The binder covers a surface of an RCK N-terminal domain-containing protein from an Actinomycetes bacterium, where a strand bearing a tyrosine and small hydrophobic residues runs between helices with charged side chains. All structures and outcomes here are computed rather than measured, so each effect on binding is a prediction.

Target sequence: MSVLLVRPSKQIGSAVIGLLTSQGDTVRVIDADASLAARWKELGAYVAVGSEADADLVERAAQDVRTIVLFEDAQTSIGAVLEGAEMAGVERLVVCAPKPADHVLTRMRASQMDHVVLKVGSGLWGRARRVSGTAAAIDAADDLGGHPRLELDLEDATDRRSLGLQR

Starting 75-residue minibinder: SEVKKIAEKILKKAEDKNGRGPFPWDELPELKKLAEKAGGEEKEKIEKFIDDVQKGEAKDPKELAEKIKKFIESV

This is the structural model for those sequences.
């Protein structure tokens, strides 16, 4: 099963690509930034170089994708991403951001798309633990059964437990 | 050749739906495996093509399809 990452952040993106490739998965990425695209290729991902604001690109990239993961820098493109995802028949959208935008939350609540919104916290733990914990949360959100419609704060132990993460 | 057959699948996807066909997610890893087997100049040529496909998700499907056709002719 394939996961599509849209504009992964440098550190969380590297961690989630590393986690998924270690599981034997092929990781797919959309990223318009050429230097980041080169980084994702070096880590073993395949990249559709282009803009997530182009719903046609999102649709083409999301064929046979179960889960799209939308990162902070792509939040302004939520409309195009949802359009492309729905056209491709994507089952689930995961949003991963330090501060999910209000307009993204409004769109997710109005959409029929299954979704998990992950608010990335600063935490009491260091950056490395936050980065690895967020990568694990993305993986767990992709693995969730049923038809989730969740908005979770990764600094909240109850929310982490709802993903099956230890605290 | 095996490389030619896979590149033809990529061309078909690039021309599908008036140039809006699916991204060749499965074909690129297959080409990469063949490039590793070939080595040398052939490896570099195939790897450049893989890069061109990844970068060539431009809005001009005729340009991408022409690059793919030229690659097919060269193998």
């Amino acid at each position: 099963m394939s996961v599509l990452l849209v504009r992964p952040s440098k550190q969380i993106g590297s961690a989630v690509i590393g986690l998924l490739t270690s599981q034997g998965d092929t990781v797919r990425v959309i990223d318009a930034d050429a230097s980041l695209a080169a980084r994702w290729k070096e880590l073993g991902a395949y990249v559709a170089v282009g803009s997530e604001a182009d719903a046609d690109l999102v649709e083409r990239a999301a064929q046979d994708v179960r889960t799209i993961v939308l990162f902070e820098d792509a939040q302004t493109s939520i409309g195009a991403v949802l359009e492309g995802a729905e056209m491709a028949g994507v089952e689930r959208l995961v949003v991963c951001a330090p501060k999910p935008a209000d307009h993204v939350l409004t769109r997710m609540r109005a959409s029929q798309m299954d979704h998990v919104v992950l608010k990335v916290g600063s935490g009491l733990w260091g950056r490395a633990r936050r980065v690895s914990g967020t990568a694990a949360a993305i993986d767990a959100a992709d693995d969730l059964g049923g038809h989730p419609r969740l908005e979770l704060d990764l600094e909240d132990a109850t929310d982490r437990r709802s993903l099956g993460l230890q605290r | 050749s095996e490389v030619k057959k896979i590149a033809e699948k990529i061309l078909k996807k690039a021309e599908d739906k008036n140039g809006r066909g699916p991204f060749p997610w499965d074909e690129l890893p297959e080409l990469k495996k063949l490039a590793e087997k070939a080595g040398g100049e052939e490896k570099e040529k195939i790897e450049k093509f893989i890069d061109d496909v990844q970068k060539g998700e431009a809005k001009d499907p005729k340009e991408l399809a022409e690059k793919i056709k030229k690659f097919i002719e060269s193998v």

At the start, binder Trp25 lies against target Arg28, Tyr46 and Ala61, and binder Leu28 and Pro29 also meet Tyr46. Binder Phe23, Trp25 and Gln54 hydrogen-bond to the target's backbone, while binder Arg20, Asp51 and Glu57 form salt bridges with target Asp56, Lys41 and Arg60, respectively. Each variant is built on the best design so far, the incumbent, and compared with it.

## Variant 1: F23W

F23W enlarges the binder's loop residue Phe23, which rests on target Ala48 and shares a backbone hydrogen bond with Arg60. The prediction is that it reduces binding. No reliable binding position emerges, perhaps because the indole is too bulky for a loop held so close to the target.

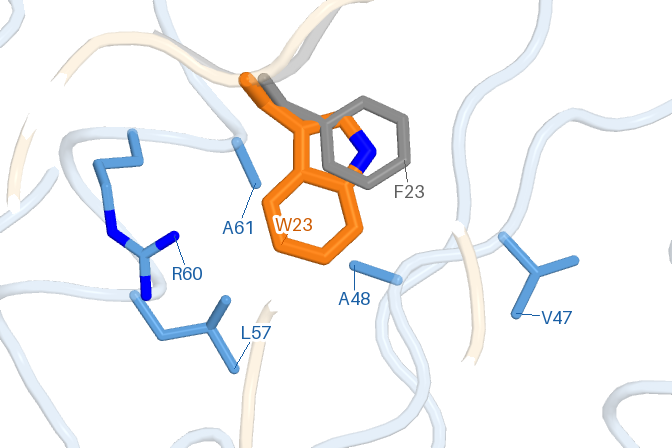
F23W is shown near target Val47, Ala48, Arg60 and Ala61, with the old side chain gray, the new one orange and target residues blue. Each close-up shows one of several predicted models, with close polar atoms joined by dashes; the discussion ignores those that don't recur across predictions.

## Variant 2: Q54M

Q54M replaces Gln54 in the binder's third helix, which contacts target Lys41 and Val47 and hydrogen-bonds to the backbones of Val47 and Val49. Where this edit is made, predicted affinity slips. The complex becomes uncertain. Methionine has similar reach but no side-chain amide, so losing the bond to Val47 is a plausible cause.

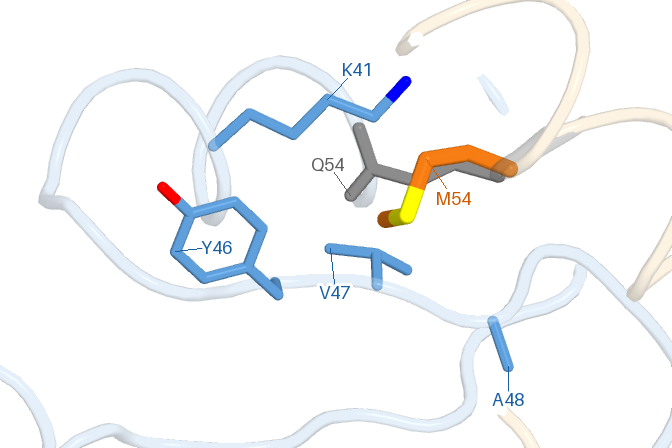
Q54M is overlaid on the incumbent's pose beside target Lys41, Tyr46, Val47 and Ala48.

## Variant 3: D26L

D26L changes Asp26 in the binder's second helix, a residue with no lasting target contact. Against the incumbent, the variant loses on predicted affinity. It cannot be placed with confidence, and no lost contact explains this. Aspartate may help start the helix or complement the nearby positive charge of target Arg28.

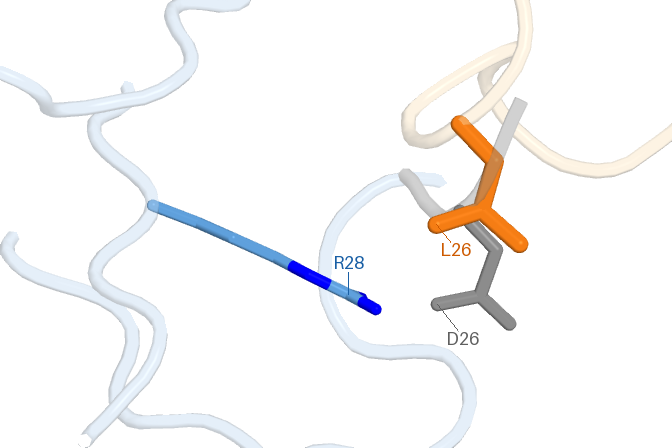
D26L is shown with target Arg28.

## Variant 4: K32H

K32H replaces binder Lys32, which only grazes target Tyr46 from the second helix. Relative to the incumbent, it seems to leave modelled complex formation about unchanged. His32 hydrogen-bonds to Tyr46 and binder Trp25 gains contact with target Ala48, but an exposed hydrogen bond may do little more than replace one to water. The edit is not kept.

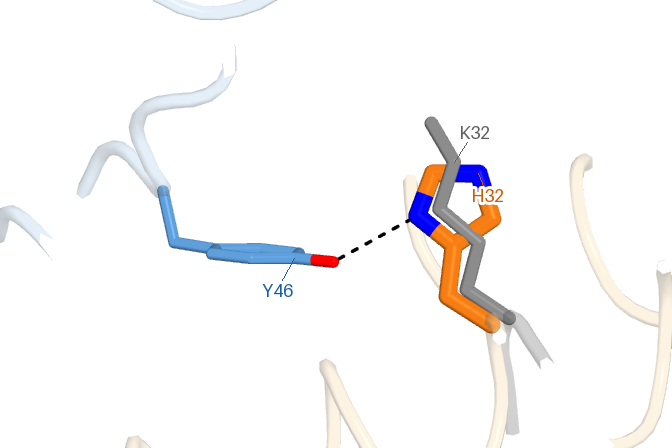
K32H is shown with target Tyr46.

## Variant 5: G21L

G21L adds a side chain to the binder's loop residue Gly21, which lightly brushes target Arg60. The predicted effect is reduced binding. The bound arrangement is unresolved. Glycine permits backbone angles that leucine disfavors, so the loop may lose its shape.

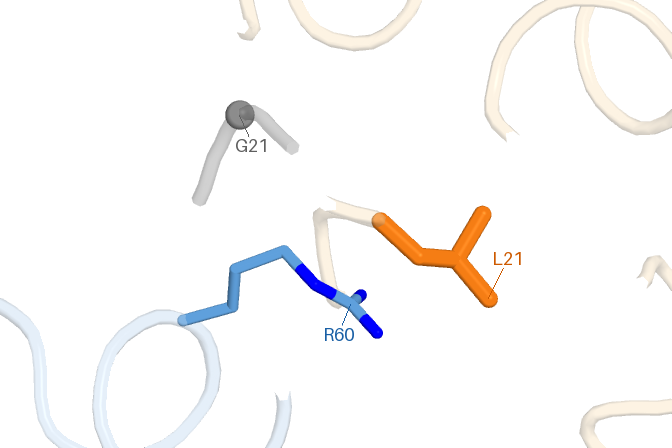
G21L is overlaid on the incumbent's pose beside target Arg60.

## Variant 6: Q54H+K55E

Q54H+K55E changes binder Gln54, bonded to the target strand, and Lys55, which only just reaches target Lys41 and Val49. With both edits made, computed affinity falls. No dependable contacts can be assigned. Histidine may fail to reproduce glutamine's hydrogen-bond geometry, though the effects of the two edits are not separated.

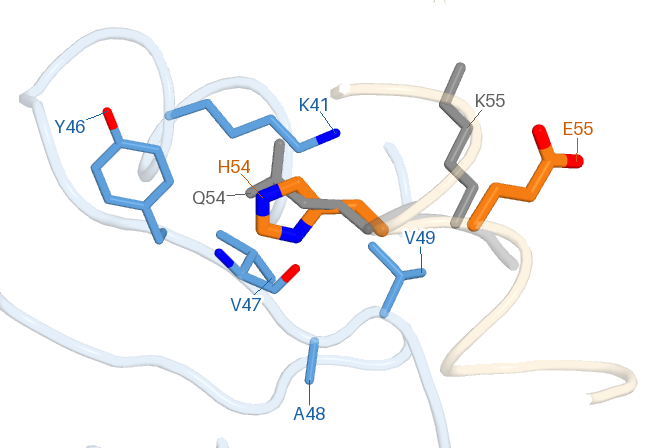
Q54H+K55E is overlaid on the incumbent's pose near target Lys41, Val47 and Val49.

## Variant 7: P22D+Q54L

P22D+Q54L replaces binder Pro22, which leans on target Gln63, and Gln54, the partner of target Lys41, Val47 and Val49. This variant loses to the incumbent on predicted affinity. Its placement is unclear. Removing proline may loosen the loop, and leucine's side chain cannot hydrogen-bond, so either edit could be responsible.

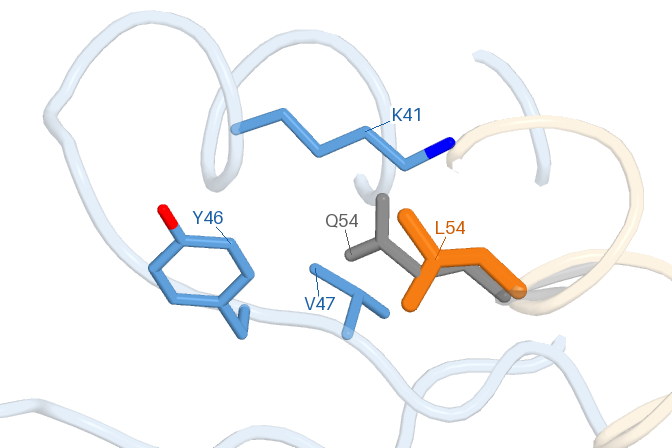
Q54L is overlaid on the incumbent's pose beside target Lys41, Tyr46 and Val47.

## Variant 8: F23L+Q54K

F23L+Q54K alters binder Phe23, against target Ala48, and Gln54, against target Lys41 and Val47. Relative to the incumbent, the pair is predicted to disfavor complex formation. No convincing complex results. Lys54 may be repelled by target Lys41, and the effect of Leu23 alone is unknown. The starting design remains the incumbent.

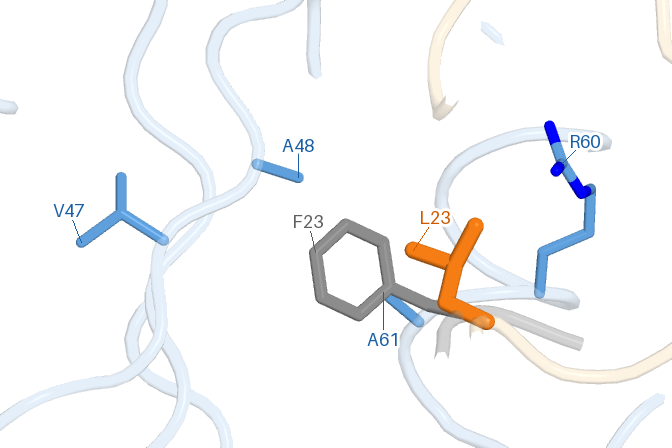
F23L is shown with target Val47, Ala48, Arg60 and Ala61.

## Variant 9: L28F+K55E

L28F+K55E changes binder Leu28, which sits against target Tyr46, and Lys55, at the margin of target Lys41 and Val49. The prediction is enhanced binding, and both edits are carried forward.

Phe28 keeps the Tyr46 contact, while Glu55 forms a salt bridge with Lys41 and rests on Val49. Binder Asp26 also gains a salt bridge with target Arg28. Aromatic packing and the removal of a positive charge beside Lys41 could each help, but neither is isolated.

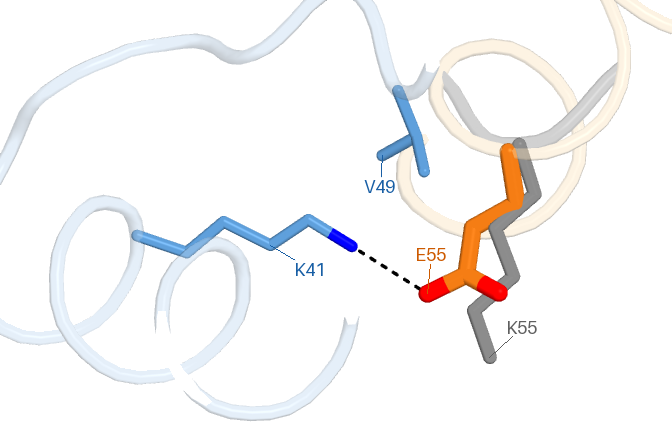
K55E is shown with target Lys41 and Val49.

## Variant 10: D51P+E55D

D51P+E55D changes binder Asp51 and Glu55, both salt-bridged to target Lys41, with Glu55 also touching Val49. Where these edits are made, modelled affinity declines. Asp55 keeps its salt bridge but loses Val49, and Pro51 hardly reaches Lys41. The lost contacts may account for this, as may a proline disturbing the third helix.

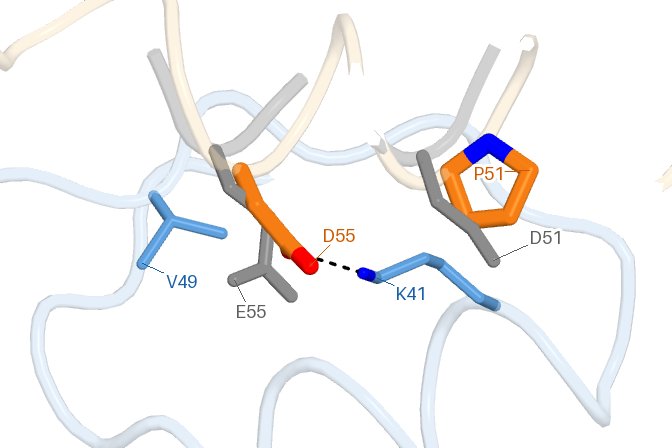
D51P+E55D is shown with target Lys41 and Val49.

## Variant 11: E55N

E55N puts a shorter, neutral amide in place of binder Glu55, which pairs with target Lys41 and contacts Val49. Against the incumbent, the variant wins on predicted affinity and takes its place.

Asn55 hydrogen-bonds to Lys41 and gives up the Val49 contact, so contacts alone do not explain the gain. With binder Asp51 already paired to Lys41, a neutral partner may cost less to strip of water than a second carboxylate.

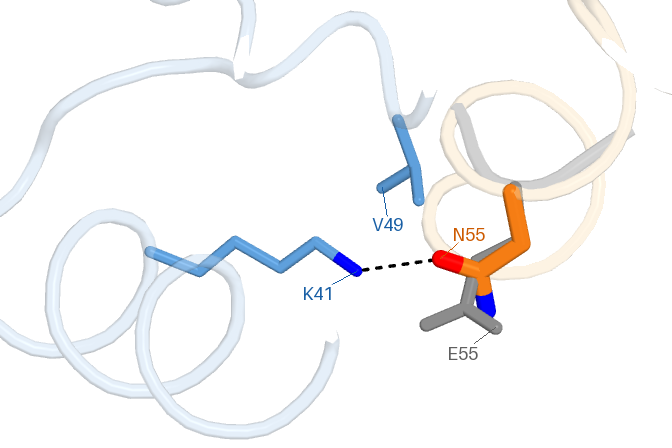
E55N is shown with target Lys41 and Val49.

## Variant 12: I50L

I50L shifts the side-chain branch of Ile50, which lies in the binder's third helix without a persistent target contact. Relative to the incumbent, it seems to strongly disfavor modelled complex formation. The binder finds no well-defined position, which interface contacts do not explain. Isoleucine's shape may matter for packing within the binder.

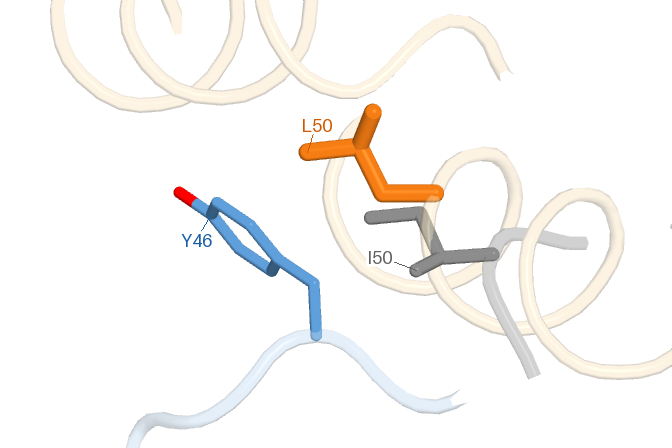
I50L is shown with target Tyr46.

## Variant 13: F28Q+A58F

F28Q+A58F replaces binder Phe28, against target Tyr46, and the binder's loop residue Ala58, which skims target Val49. The predicted effect is greatly reduced binding. New contacts cannot be trusted. Glutamine may cover Tyr46 poorly, Phe58 may crowd the strand, or both.

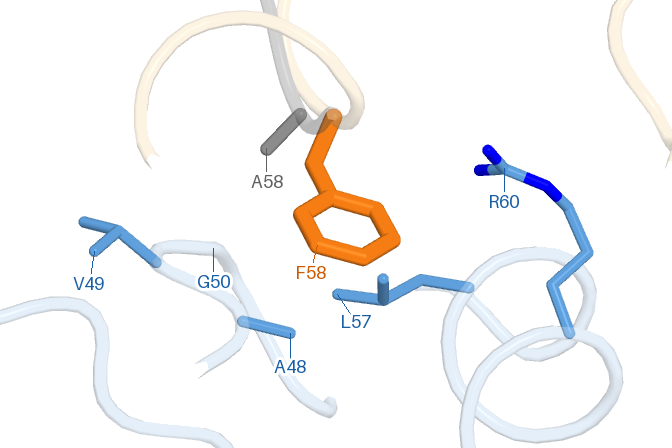
A58F is shown near target Ala48, Val49, Gly50, Leu57 and Arg60.

## Variant 14: R20A+A58P

R20A+A58P changes binder Arg20, salt-bridged to target Glu59 in this incumbent, and Ala58, in faint contact with target Val49. With this pair in place, expected affinity drops sharply. The binding geometry is undetermined. Alanine cannot keep the salt bridge, and proline may distort the loop after the third helix.

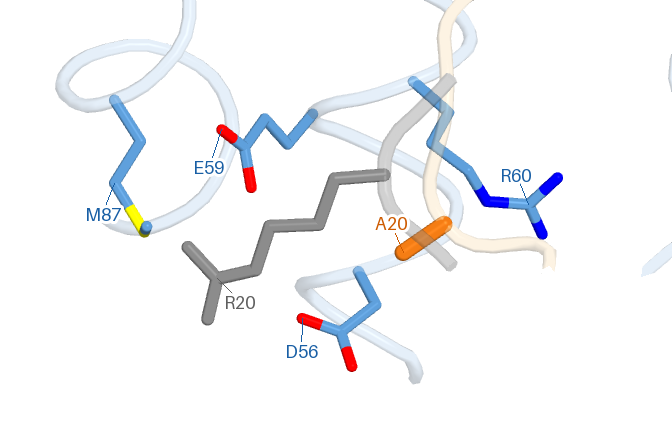
R20A is overlaid on the incumbent's pose near target Asp56, Glu59 and Arg60.

## Variant 15: R20E+P29R

R20E+P29R reverses the charge of binder Arg20, paired with target Glu59, and replaces binder Pro29, which lies on target Tyr46. Against the incumbent, the variant loses heavily on computed affinity. No credible docking remains. Glu20 would probably be repelled by target Asp56 and Glu59, and Arg29 may fit poorly where the compact proline sits.

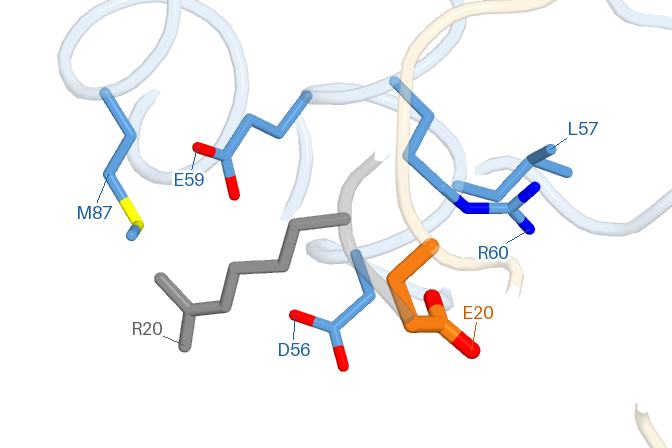
R20E is overlaid on the incumbent's pose near target Asp56, Glu59 and Arg60.

## Variant 16: Q54E

Q54E puts a similarly shaped carboxylate in place of the amide of binder Gln54, which hydrogen-bonds to the backbone of target Val47. Relative to the incumbent, it is predicted to strongly disfavor complex formation. The interface is no longer reliably defined. Charged glutamate cannot donate a side-chain hydrogen bond, which suggests that glutamine's donation to a backbone carbonyl matters here, even with target Lys41 nearby to offset the charge.

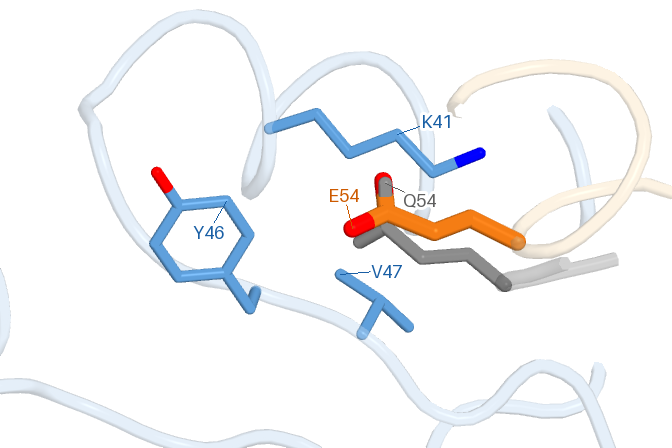
Q54E is overlaid on the incumbent's pose beside target Lys41, Tyr46 and Val47.

## Variant 17: F23V

F23V shrinks binder Phe23, which now contacts target Val47 and Ala48 and retains its backbone bond with Arg60. The prediction is that it enhances binding, and the edit is kept.

Val23 preserves the backbone bond and nestles against target Arg60 and Ala61, while binder Glu57 gains contact with target Ala48. A smaller side chain may let the surfaces fit more closely, consistent with the predicted loss for tryptophan.

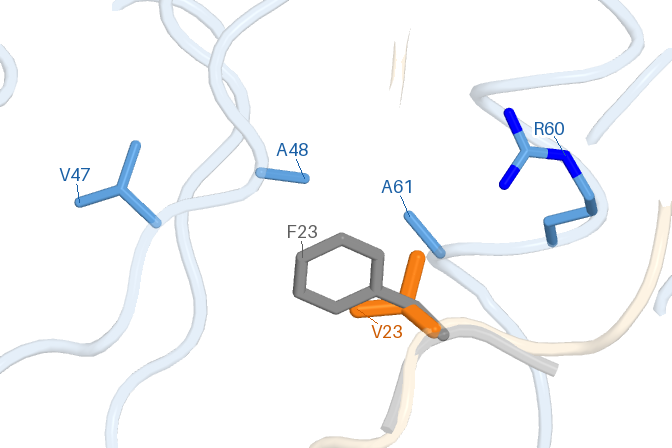
F23V is shown with target Val47, Ala48, Arg60 and Ala61.

## Variant 18: P22K+K32R

P22K+K32R changes binder Pro22, against target Gln63, and Lys32, at the fringe of target Tyr46. Where these edits are made, predicted affinity falls steeply. The binder's position is left in doubt. Because position 32 tolerates histidine, loss of the loop-stiffening proline is the likelier cause, though it is never tested alone.

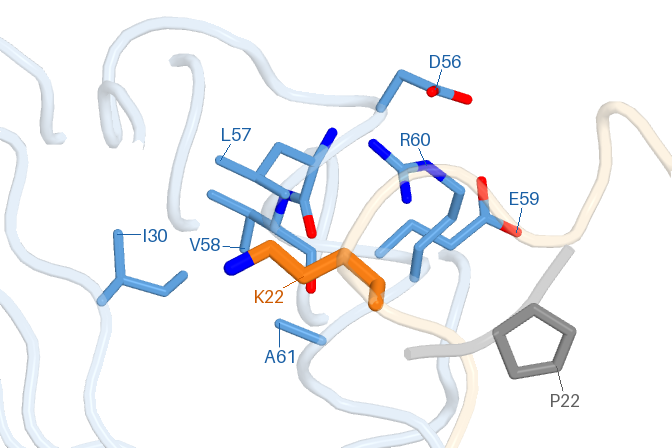
P22K is overlaid on the incumbent's pose near target Asp56, Glu59, Arg60 and Ala61.

## The final design and what the target favors

The best design is variant 17, which carries F23V+L28F+K55N relative to the start. It is predicted to bind far better than the starting design, and its interface is modelled with confidence.

Final sequence: SEVKKIAEKILKKAEDKNGRGPVPWDEFPELKKLAEKAGGEEKEKIEKFIDDVQNGEAKDPKELAEKIKKFIESV

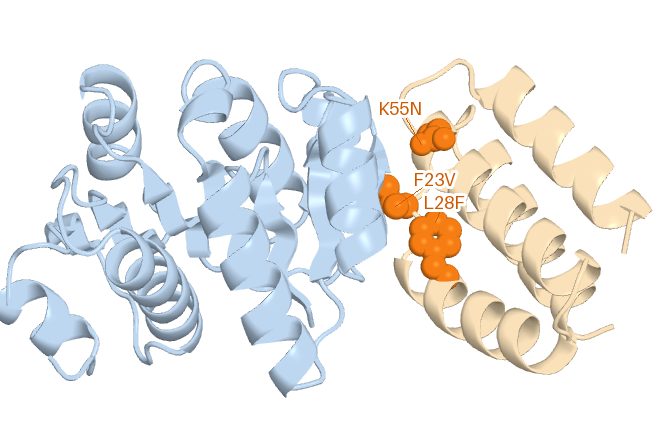
The final complex is shown with the target pale blue, the binder pale orange and the side chains that differ from the start as orange spheres.

The predictions favor a binder that hydrogen-bonds to the target's backbone and surrounds target Tyr46 with nonpolar side chains. Glutamine at binder position 54 is the clearest preference, as both single replacements lower predicted affinity. Binder Trp25, never edited, spans target Arg28, Tyr46, Val47, Ala48 and Ala61. Binder Phe28, Pro29 and, in the final complex, Ile50 add to the cover on Tyr46. In the binder's loop, the favored residues are Gly21, probably Pro22, and a compact hydrophobic valine at position 23.

Around this center, the favored design offers complementary polar groups: binder Arg20 toward target Asp56 or Glu59, Asp26 toward Arg28, Glu57 toward Arg60, and Asp51 with neutral Asn55 toward Lys41. The predictions argue against replacing Gln54, enlarging position 23, or placing leucine at positions 21, 26 or 50. On the weaker evidence of paired edits, they also discourage removing Arg20, making position 28 or 29 polar, and introducing proline at 51 or proline or phenylalanine at 58.